Researcher: This site on General stress protein 26 from Hyphomicrobiales mixes nonpolar side chains with charged and polar ones, so a nanobody has to cover greasy surface without leaving polar groups unpaired.

The target sequence is MSDDTLDTFWKLVKDVHTCMMTTRDGNHLRARPMAPLFDETTHEIRFLTQLSSHKTDELASNPDCNLAFANPSKGDYVSVSGQAYLTQDRKLIDLLWKDDFKAWFKNGKDDPDVGVIRVVPAQAEYWDSNGALKQAWEVFKAKHSDTQPDMGENKKLSP

The starting nanobody is EVQLVESGGGVVQPGGSLRLSCAASGFTLPPLIMYWYRQAAGIERELIARITISGVTKYVDSVKGRFTISRDNSENTMYLQMNSLRAEDTGLYYCAALAEIPEIGGTTFYWGQGTLVTVSS

Computed backbone of the complex, before any changes:
Amino acid sequence: MSDDTLDTFWKLVKDVHTCMMTTRDGNHLRARPMAPLFDETTHEIRFLTQLSSHKTDELASNPDCNLAFANPSKGDYVSVSGQAYLTQDRKLIDLLWKDDFKAWFKNGKDDPDVGVIRVVPAQAEYWDSNGALKQAWEVFKAKHSDTQPDMGENKKLSP
Amino acid sequence: EVQLVESGGGVVQPGGSLRLSCAASGFTLPPLIMYWYRQAAGIERELIARITISGVTKYVDSVKGRFTISRDNSENTMYLQMNSLRAEDTGLYYCAALAEIPEIGGTTFYWGQGTLVTVSS
Repeated sequence: MSDDTLDTFWKLVKDVHTCMMTTRDGNHLRARPMAPLFDETTHEIRFLTQLSSHKTDELASNPDCNLAFANPSKGDYVSVSGQAYLTQDRKLIDLLWKDDFKAWFKNGKDDPDVGVIRVVPAQAEYWDSNGALKQAWEVFKAKHSDTQPDMGENKKLSP
Repeated sequence: EVQLVESGGGVVQPGGSLRLSCAASGFTLPPLIMYWYRQAAGIERELIARITISGVTKYVDSVKGRFTISRDNSENTMYLQMNSLRAEDTGLYYCAALAEIPEIGGTTFYWGQGTLVTVSS
């Protein structure tokens, strides 16, 4: 059951080349288009970014974010809520780097302003072609946390 | 443990200068970004300057040309050189930092205790 909704989730987000990332800027929300890079093994959604960007300052003080994916031609929409982490891990930058990013980084992948935003999902929801709300749901084994999924009302992805 | 400790605050005349320091201790990696915030009486804390690990700076318009942020990653210390101080610069100045926690692959935002700057008119 959770495997089917999780597989559907990844299929839906992989069809979208651009998502809107929403961050908190003080008492306001701000959103911008972002080019997502997906890692199904770690259940992360990642973005190359400039460490000096305004959204990085927003995420530093409040890591909560939302990623919105829309495919209007199919009527498919996905909302991912989670927390963002920032890193300059060299192995991860080398893995994610593509040559078209040179337009944003003059010194290429070795530019000291290159960073990676790693979004770790806490909740994912999607709306199918009939407009019905679906939630990916997963029983999370609480080895370090005594948190149980809400079995009665909603399905949630567990990162 | 992890600490950010500000120093260098004090009382200064308008037009004077102060240099604030923020010593970062207990971090296993240099912070990715370090920040100066300012809080005047009756106002919410505002970001006034920040510097990335690679040295890229940003300032609010009210301090551009007067304040200079810098950092020494080998000493885990950040500085704010404040020149041409004005009465409206009076307030509590906080250091803050965004740092990686390699063991868990996450980042955490840390606050200092603040240092008081008074510009007497």

Modeller: All structures and changes in binding here come from computation, not measurement. Numbering is sequential along each chain, rather than by antibody convention. Initially, CDR2 meets the target's loop at L51 and S52, CDR1 and CDR2 share its helical D57, and CDR3 spans its helical A60 and the strand around L86. Each variant is compared with the template, the best design so far.

Researcher: What does T107->F do in CDR3?

Modeller: Predicted affinity falls sharply. Threonine rests against target L86, whereas phenylalanine leaves the nanobody without a reliable placement. The ring may be too large to lie beside the strand.

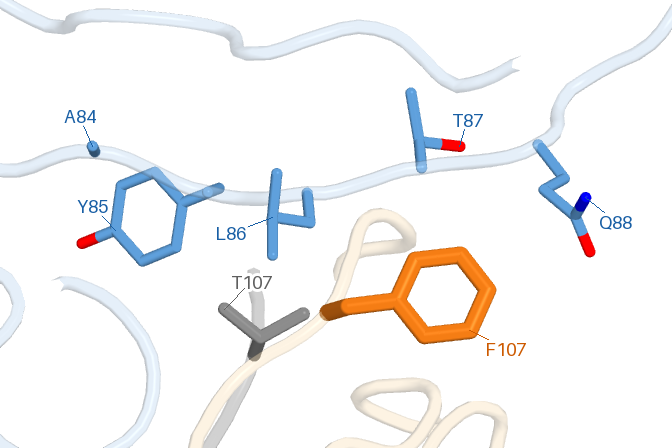
T107->F near target Y85, L86 and T87, with the old side chain gray, the new one orange and target residues blue. These views use one predicted model apiece and draw its polar contacts as dashes; a bond that most other predictions lack is treated as absent in the text.

Researcher: And I53->Y in CDR2?

Modeller: It ranks far worse. Isoleucine only grazes target L51 and Q88, yet tyrosine yields no dependable complex. Light contact need not mean spare room.

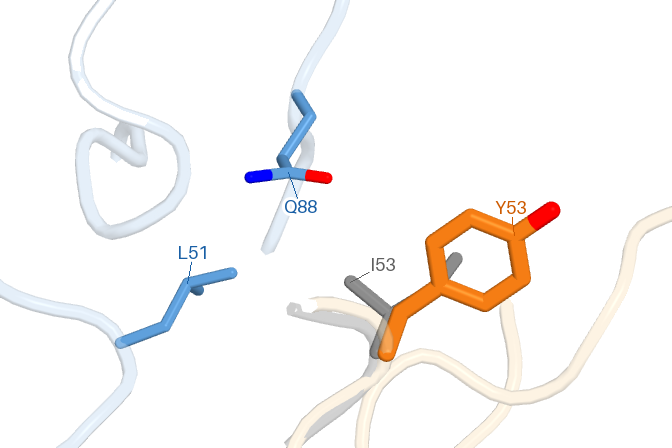
I53->Y laid onto the template's pose, beside target L51 and Q88.

Researcher: What about F109->K in CDR3?

Modeller: Predicted affinity is about unchanged. Phenylalanine lies against target A60 and S61, which lysine merely brushes. The nanobody shifts, gaining contact with target D113 while losing packing elsewhere, so the effects may cancel.

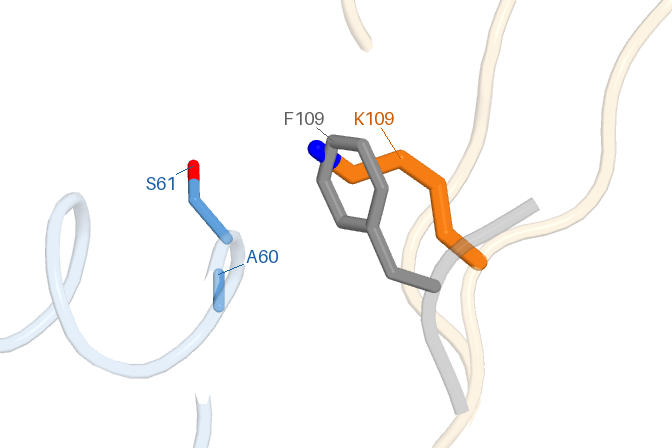
F109->K beside target A60 and S61.

Researcher: How does T107->W fare?

Modeller: It is expected to be a much weaker binder. Threonine's contact with target L86 gives way to an uncertain pose, again suggesting crowding.

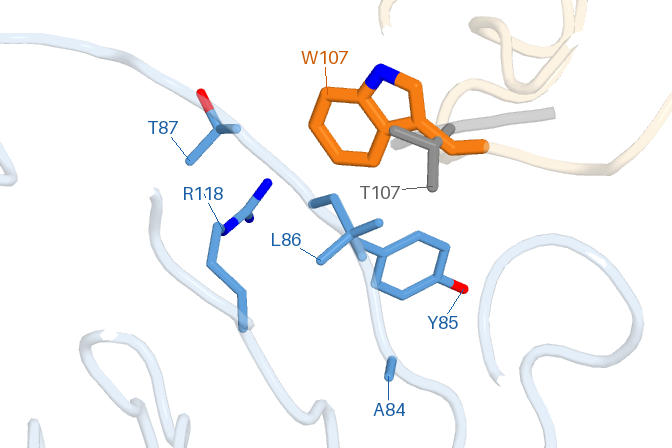
T107->W with target Y85, L86 and R118.

Researcher: And L98->F in CDR3?

Modeller: Predicted affinity rises greatly, and this becomes the template. Both side chains contact target A60 and L86, but the broad ring may better fill the space between helix and strand. Binder S54 gains a hydrogen bond to target D113, and binder E100 one to the target's Q88 backbone, although binder Y35 and R50 lose packing.

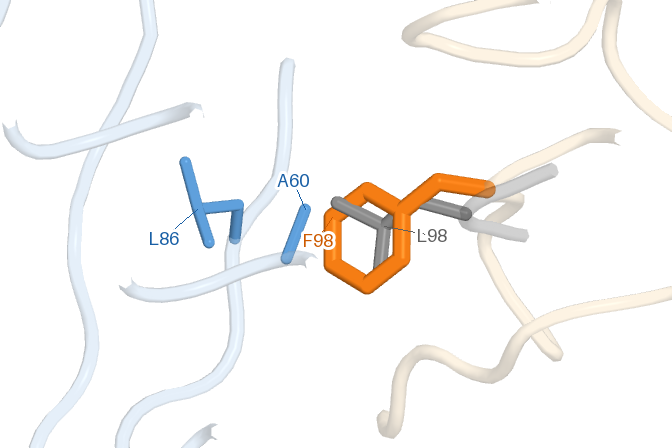
L98->F with target A60 and L86.

Researcher: What happens with R50->H in CDR2?

Modeller: The variant ranks far worse. Arginine forms a salt bridge with target D57 and a hydrogen bond to the target's S52 backbone. With histidine, no convincing pose emerges, probably because it is shorter and mostly uncharged.

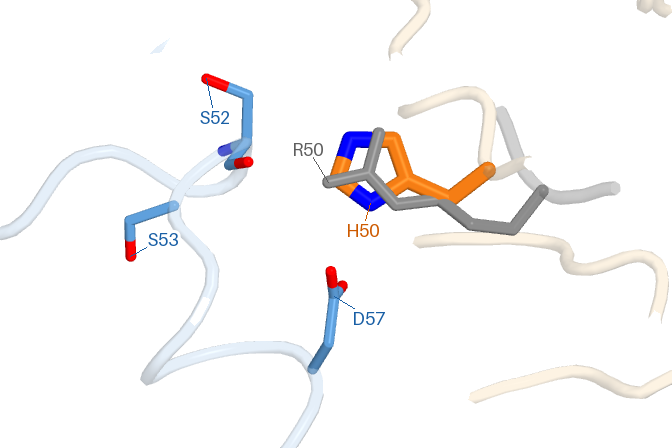
R50->H near target S52, S53 and D57.

Researcher: And L32->F in CDR1?

Modeller: Predicted affinity decreases steeply. Leucine nestles against target L86 and Q88, while the variant cannot be placed with confidence. Both residues are hydrophobic, so shape is the likelier problem.

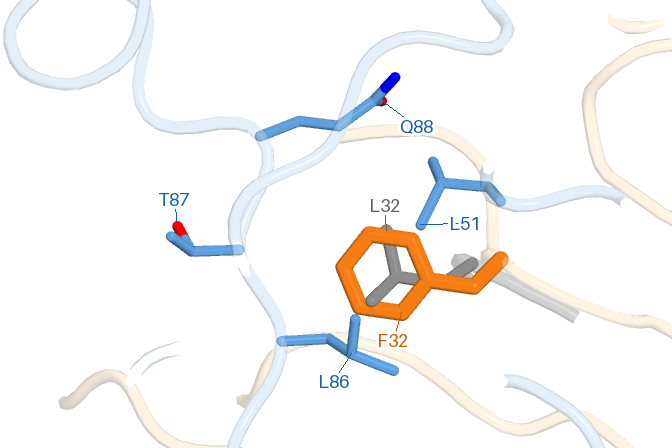
L32->F among target L51, L86 and Q88.

Researcher: What about its neighbour, I33->H?

Modeller: This ranks far worse. Isoleucine skims target T56, D57 and A60. Histidine contacts target L51 and hydrogen-bonds to its backbone and to target T56, while binder L32 loses target Q88. These contacts do not readily explain so large a fall.

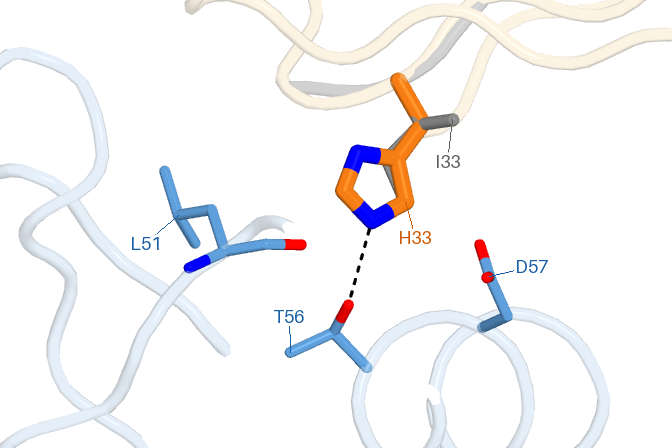
I33->H near target L51, T56 and D57, with the old binder laid onto the new pose.

Researcher: How about S54->G/G105->Y, in CDR2 and CDR3?

Modeller: Predicted affinity increases, and both mutations enter the template. Glycine gives up serine's hydrogen bond to target D113 and most contact with target P112. Tyrosine keeps the backbone hydrogen bond to target R118, adding packing against target T87, D89 and R118 and a hydrogen bond to that aspartate. The pose moves, and binder Y35 gains a hydrogen bond to target D57. Neither mutation can be credited alone.

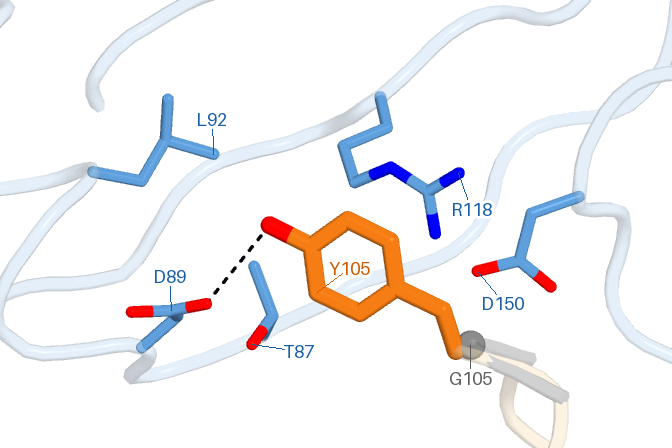
G105->Y with target T87, D89 and R118.

Researcher: What does I104->F do in CDR3?

Modeller: Predicted affinity falls. Isoleucine just reaches target M151, and phenylalanine finds no lasting partner. Binder Y105 loses its packing against target T87 and its hydrogen bond to target D89, while binder W111 loses target L157, so the cost may be indirect.

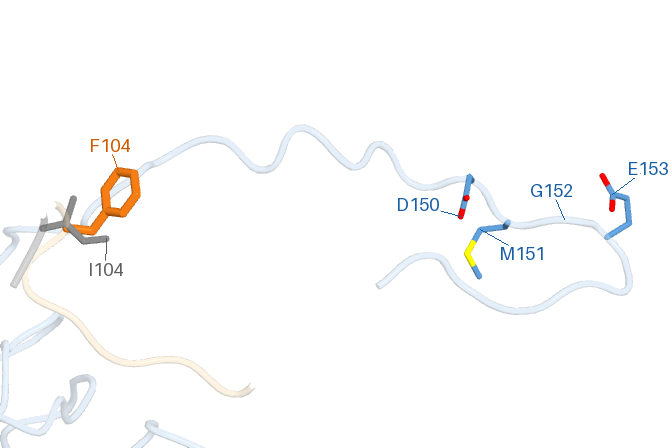
I104->F near target D150, M151 and E153.

Researcher: And Y35->Q/T107->R, in CDR1 and CDR3?

Modeller: The pair is expected to be a far weaker binder. Tyrosine hydrogen-bonds to target D57, and threonine now does so to the target's L86 backbone. The variant has no trustworthy pose, and either mutation could be responsible.

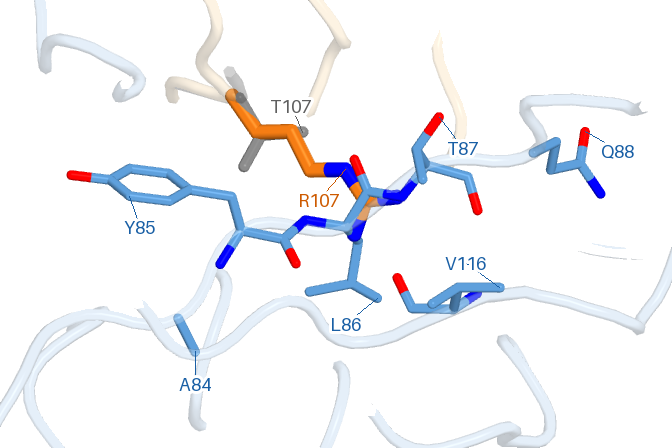
T107->R laid onto the template's pose, near target Y85, L86 and T87.

Researcher: What about F98->R/Y105->D in CDR3?

Modeller: Predicted affinity decreases greatly. The template's rings cover target A60, L86, T87, D89 and R118, but the variant's placement is unresolved. Arginine may bring charge onto nonpolar surface, and aspartate may repel target D89, though their effects cannot be separated.

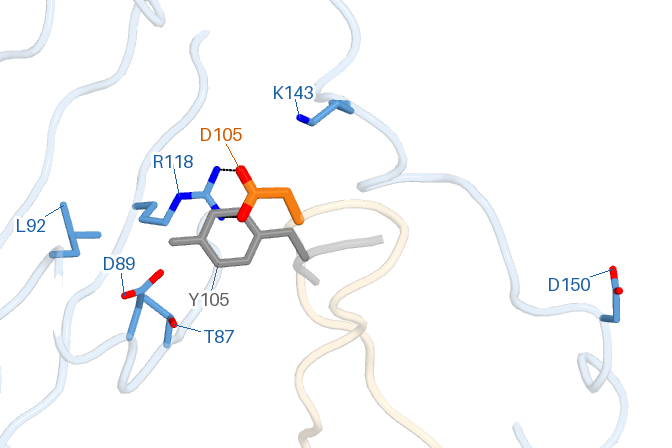
Y105->D with target T87, D89 and R118.

Researcher: How does T107->Y compare?

Modeller: It ranks far worse. Threonine both contacts target L86 and hydrogen-bonds to its backbone, while tyrosine gives no reliable complex. A hydroxyl apparently cannot make up for a bulky ring here.

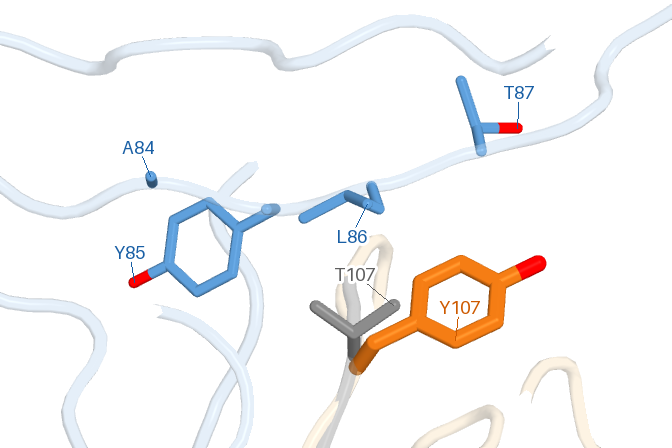
T107->Y laid onto the template's pose, beside target Y85, L86 and T87.

Researcher: And I104->K/G106->Y in CDR3?

Modeller: It ranks about the same, so the template stays. Lysine loses isoleucine's faint contact with target M151, while tyrosine leans on target Y85, which glycine hardly reached. The pose shifts and binder Y105 loses the same contacts as with I104->F, perhaps offsetting the new packing.

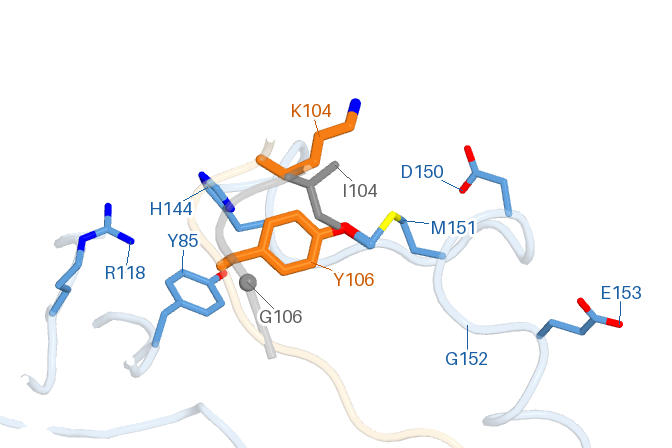
I104->K/G106->Y near target Y85, R118 and M151.

Researcher: What happens with E100->H in CDR3?

Modeller: Predicted affinity falls steeply. Glutamate lies against target T87 and hydrogen-bonds to it, whereas histidine leaves the pose in doubt. The ring may not reproduce the carboxylate's reach and bonding geometry.

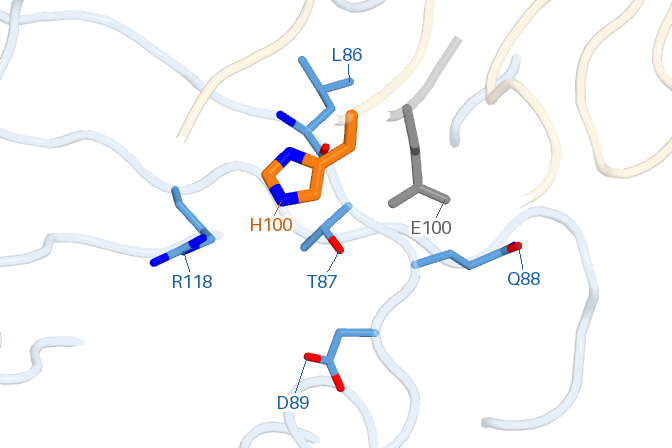
E100->H beside target T87, Q88 and R118.

Researcher: And Y35->E/F109->M?

Modeller: A much weaker binder is expected. Tyrosine's hydrogen bond to target D57 and phenylalanine's contact with target A60 give way to an undetermined arrangement. Glutamate could repel that aspartate, but neither mutation appears alone.

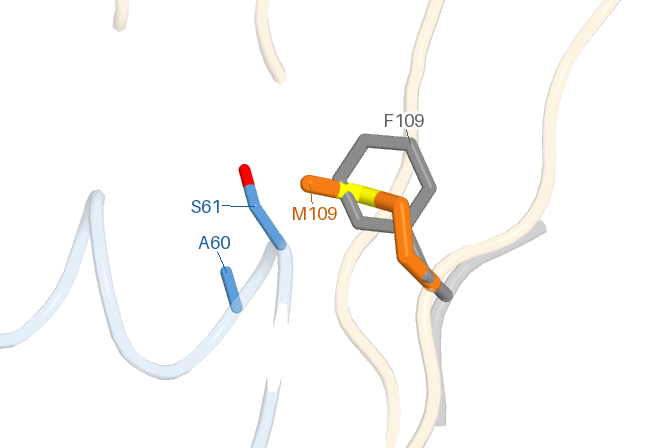
F109->M beside target A60 and S61.

Researcher: What does I33->Y do?

Modeller: Predicted affinity holds roughly steady, and the template is kept. Isoleucine now contacts target T56; tyrosine instead meets target L51 and A60, hydrogen-bonding to the leucine's backbone. The shifted nanobody gains contact with target L157 and S158 but loses others, including the bond from its Y35 to target D57. Histidine makes the same backbone bond and ranks far worse, so that bond alone does not decide the outcome.

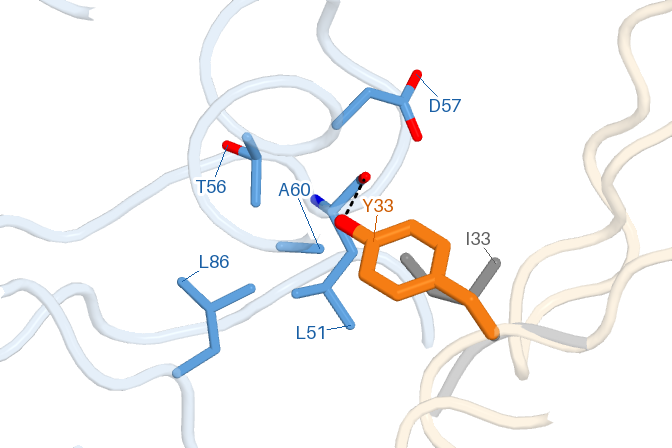
I33->Y near target L51, T56 and A60, with the old binder laid onto the new pose.

Researcher: How about F109->L?

Modeller: Predicted affinity rises, and this becomes the template. Leucine touches target A60 more lightly than phenylalanine does, and binder W111 loses target L157. However, binder Y35 now settles against target D57 and A60, and binder T52 against target L51. A compact nonpolar residue may let the interface seat better, a benefit that long, charged lysine does not show.

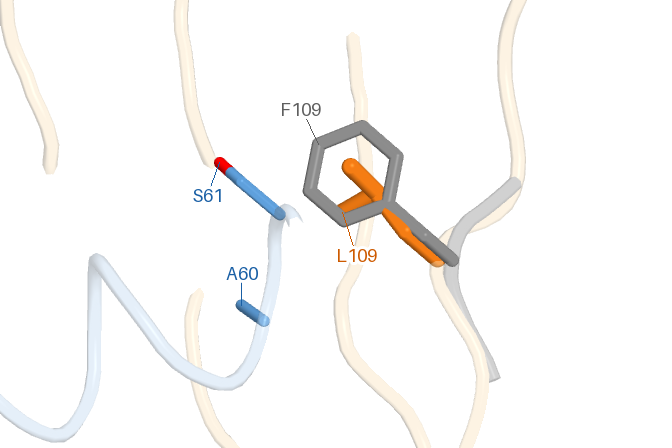
F109->L beside target A60 and S61.

Researcher: Which design ranks best overall?

Modeller: The one carrying S54->G/L98->F/G105->Y/F109->L, which ranks far better than the start and has a confidently predicted interface.

Its sequence is EVQLVESGGGVVQPGGSLRLSCAASGFTLPPLIMYWYRQAAGIERELIARITIGGVTKYVDSVKGRFTISRDNSENTMYLQMNSLRAEDTGLYYCAAFAEIPEIYGTTLYWGQGTLVTVSS

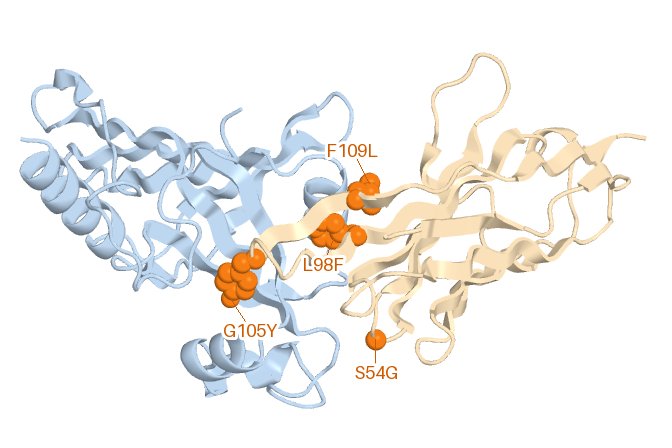
The final complex, with the target pale blue, the binder pale orange and side chains that differ from the start as orange spheres.

Researcher: What does this target want from a binder?

Modeller: The predictions favor nonpolar side chains sized to their positions: binder F98 across target A60 and L86, binder L32 against target L51, L86 and Q88, and leucine at binder position 109.

They also favor matched polar partners. Target D57 takes salt bridges from binder R50 and K58 and a hydrogen bond from binder Y35. Binder T107 bonds to the target's L86 backbone, and binder E100 to target T87 and the Q88 backbone. Binder Y105, favored together with G54, engages target D89 and R118.

On the binder, the predictions argue against aromatic rings at 32, 53, 104 and 107, and against histidine at 33, 50 and 100. New charges at 35, 98, 105 and 107 also look risky, though that evidence comes only from paired mutations.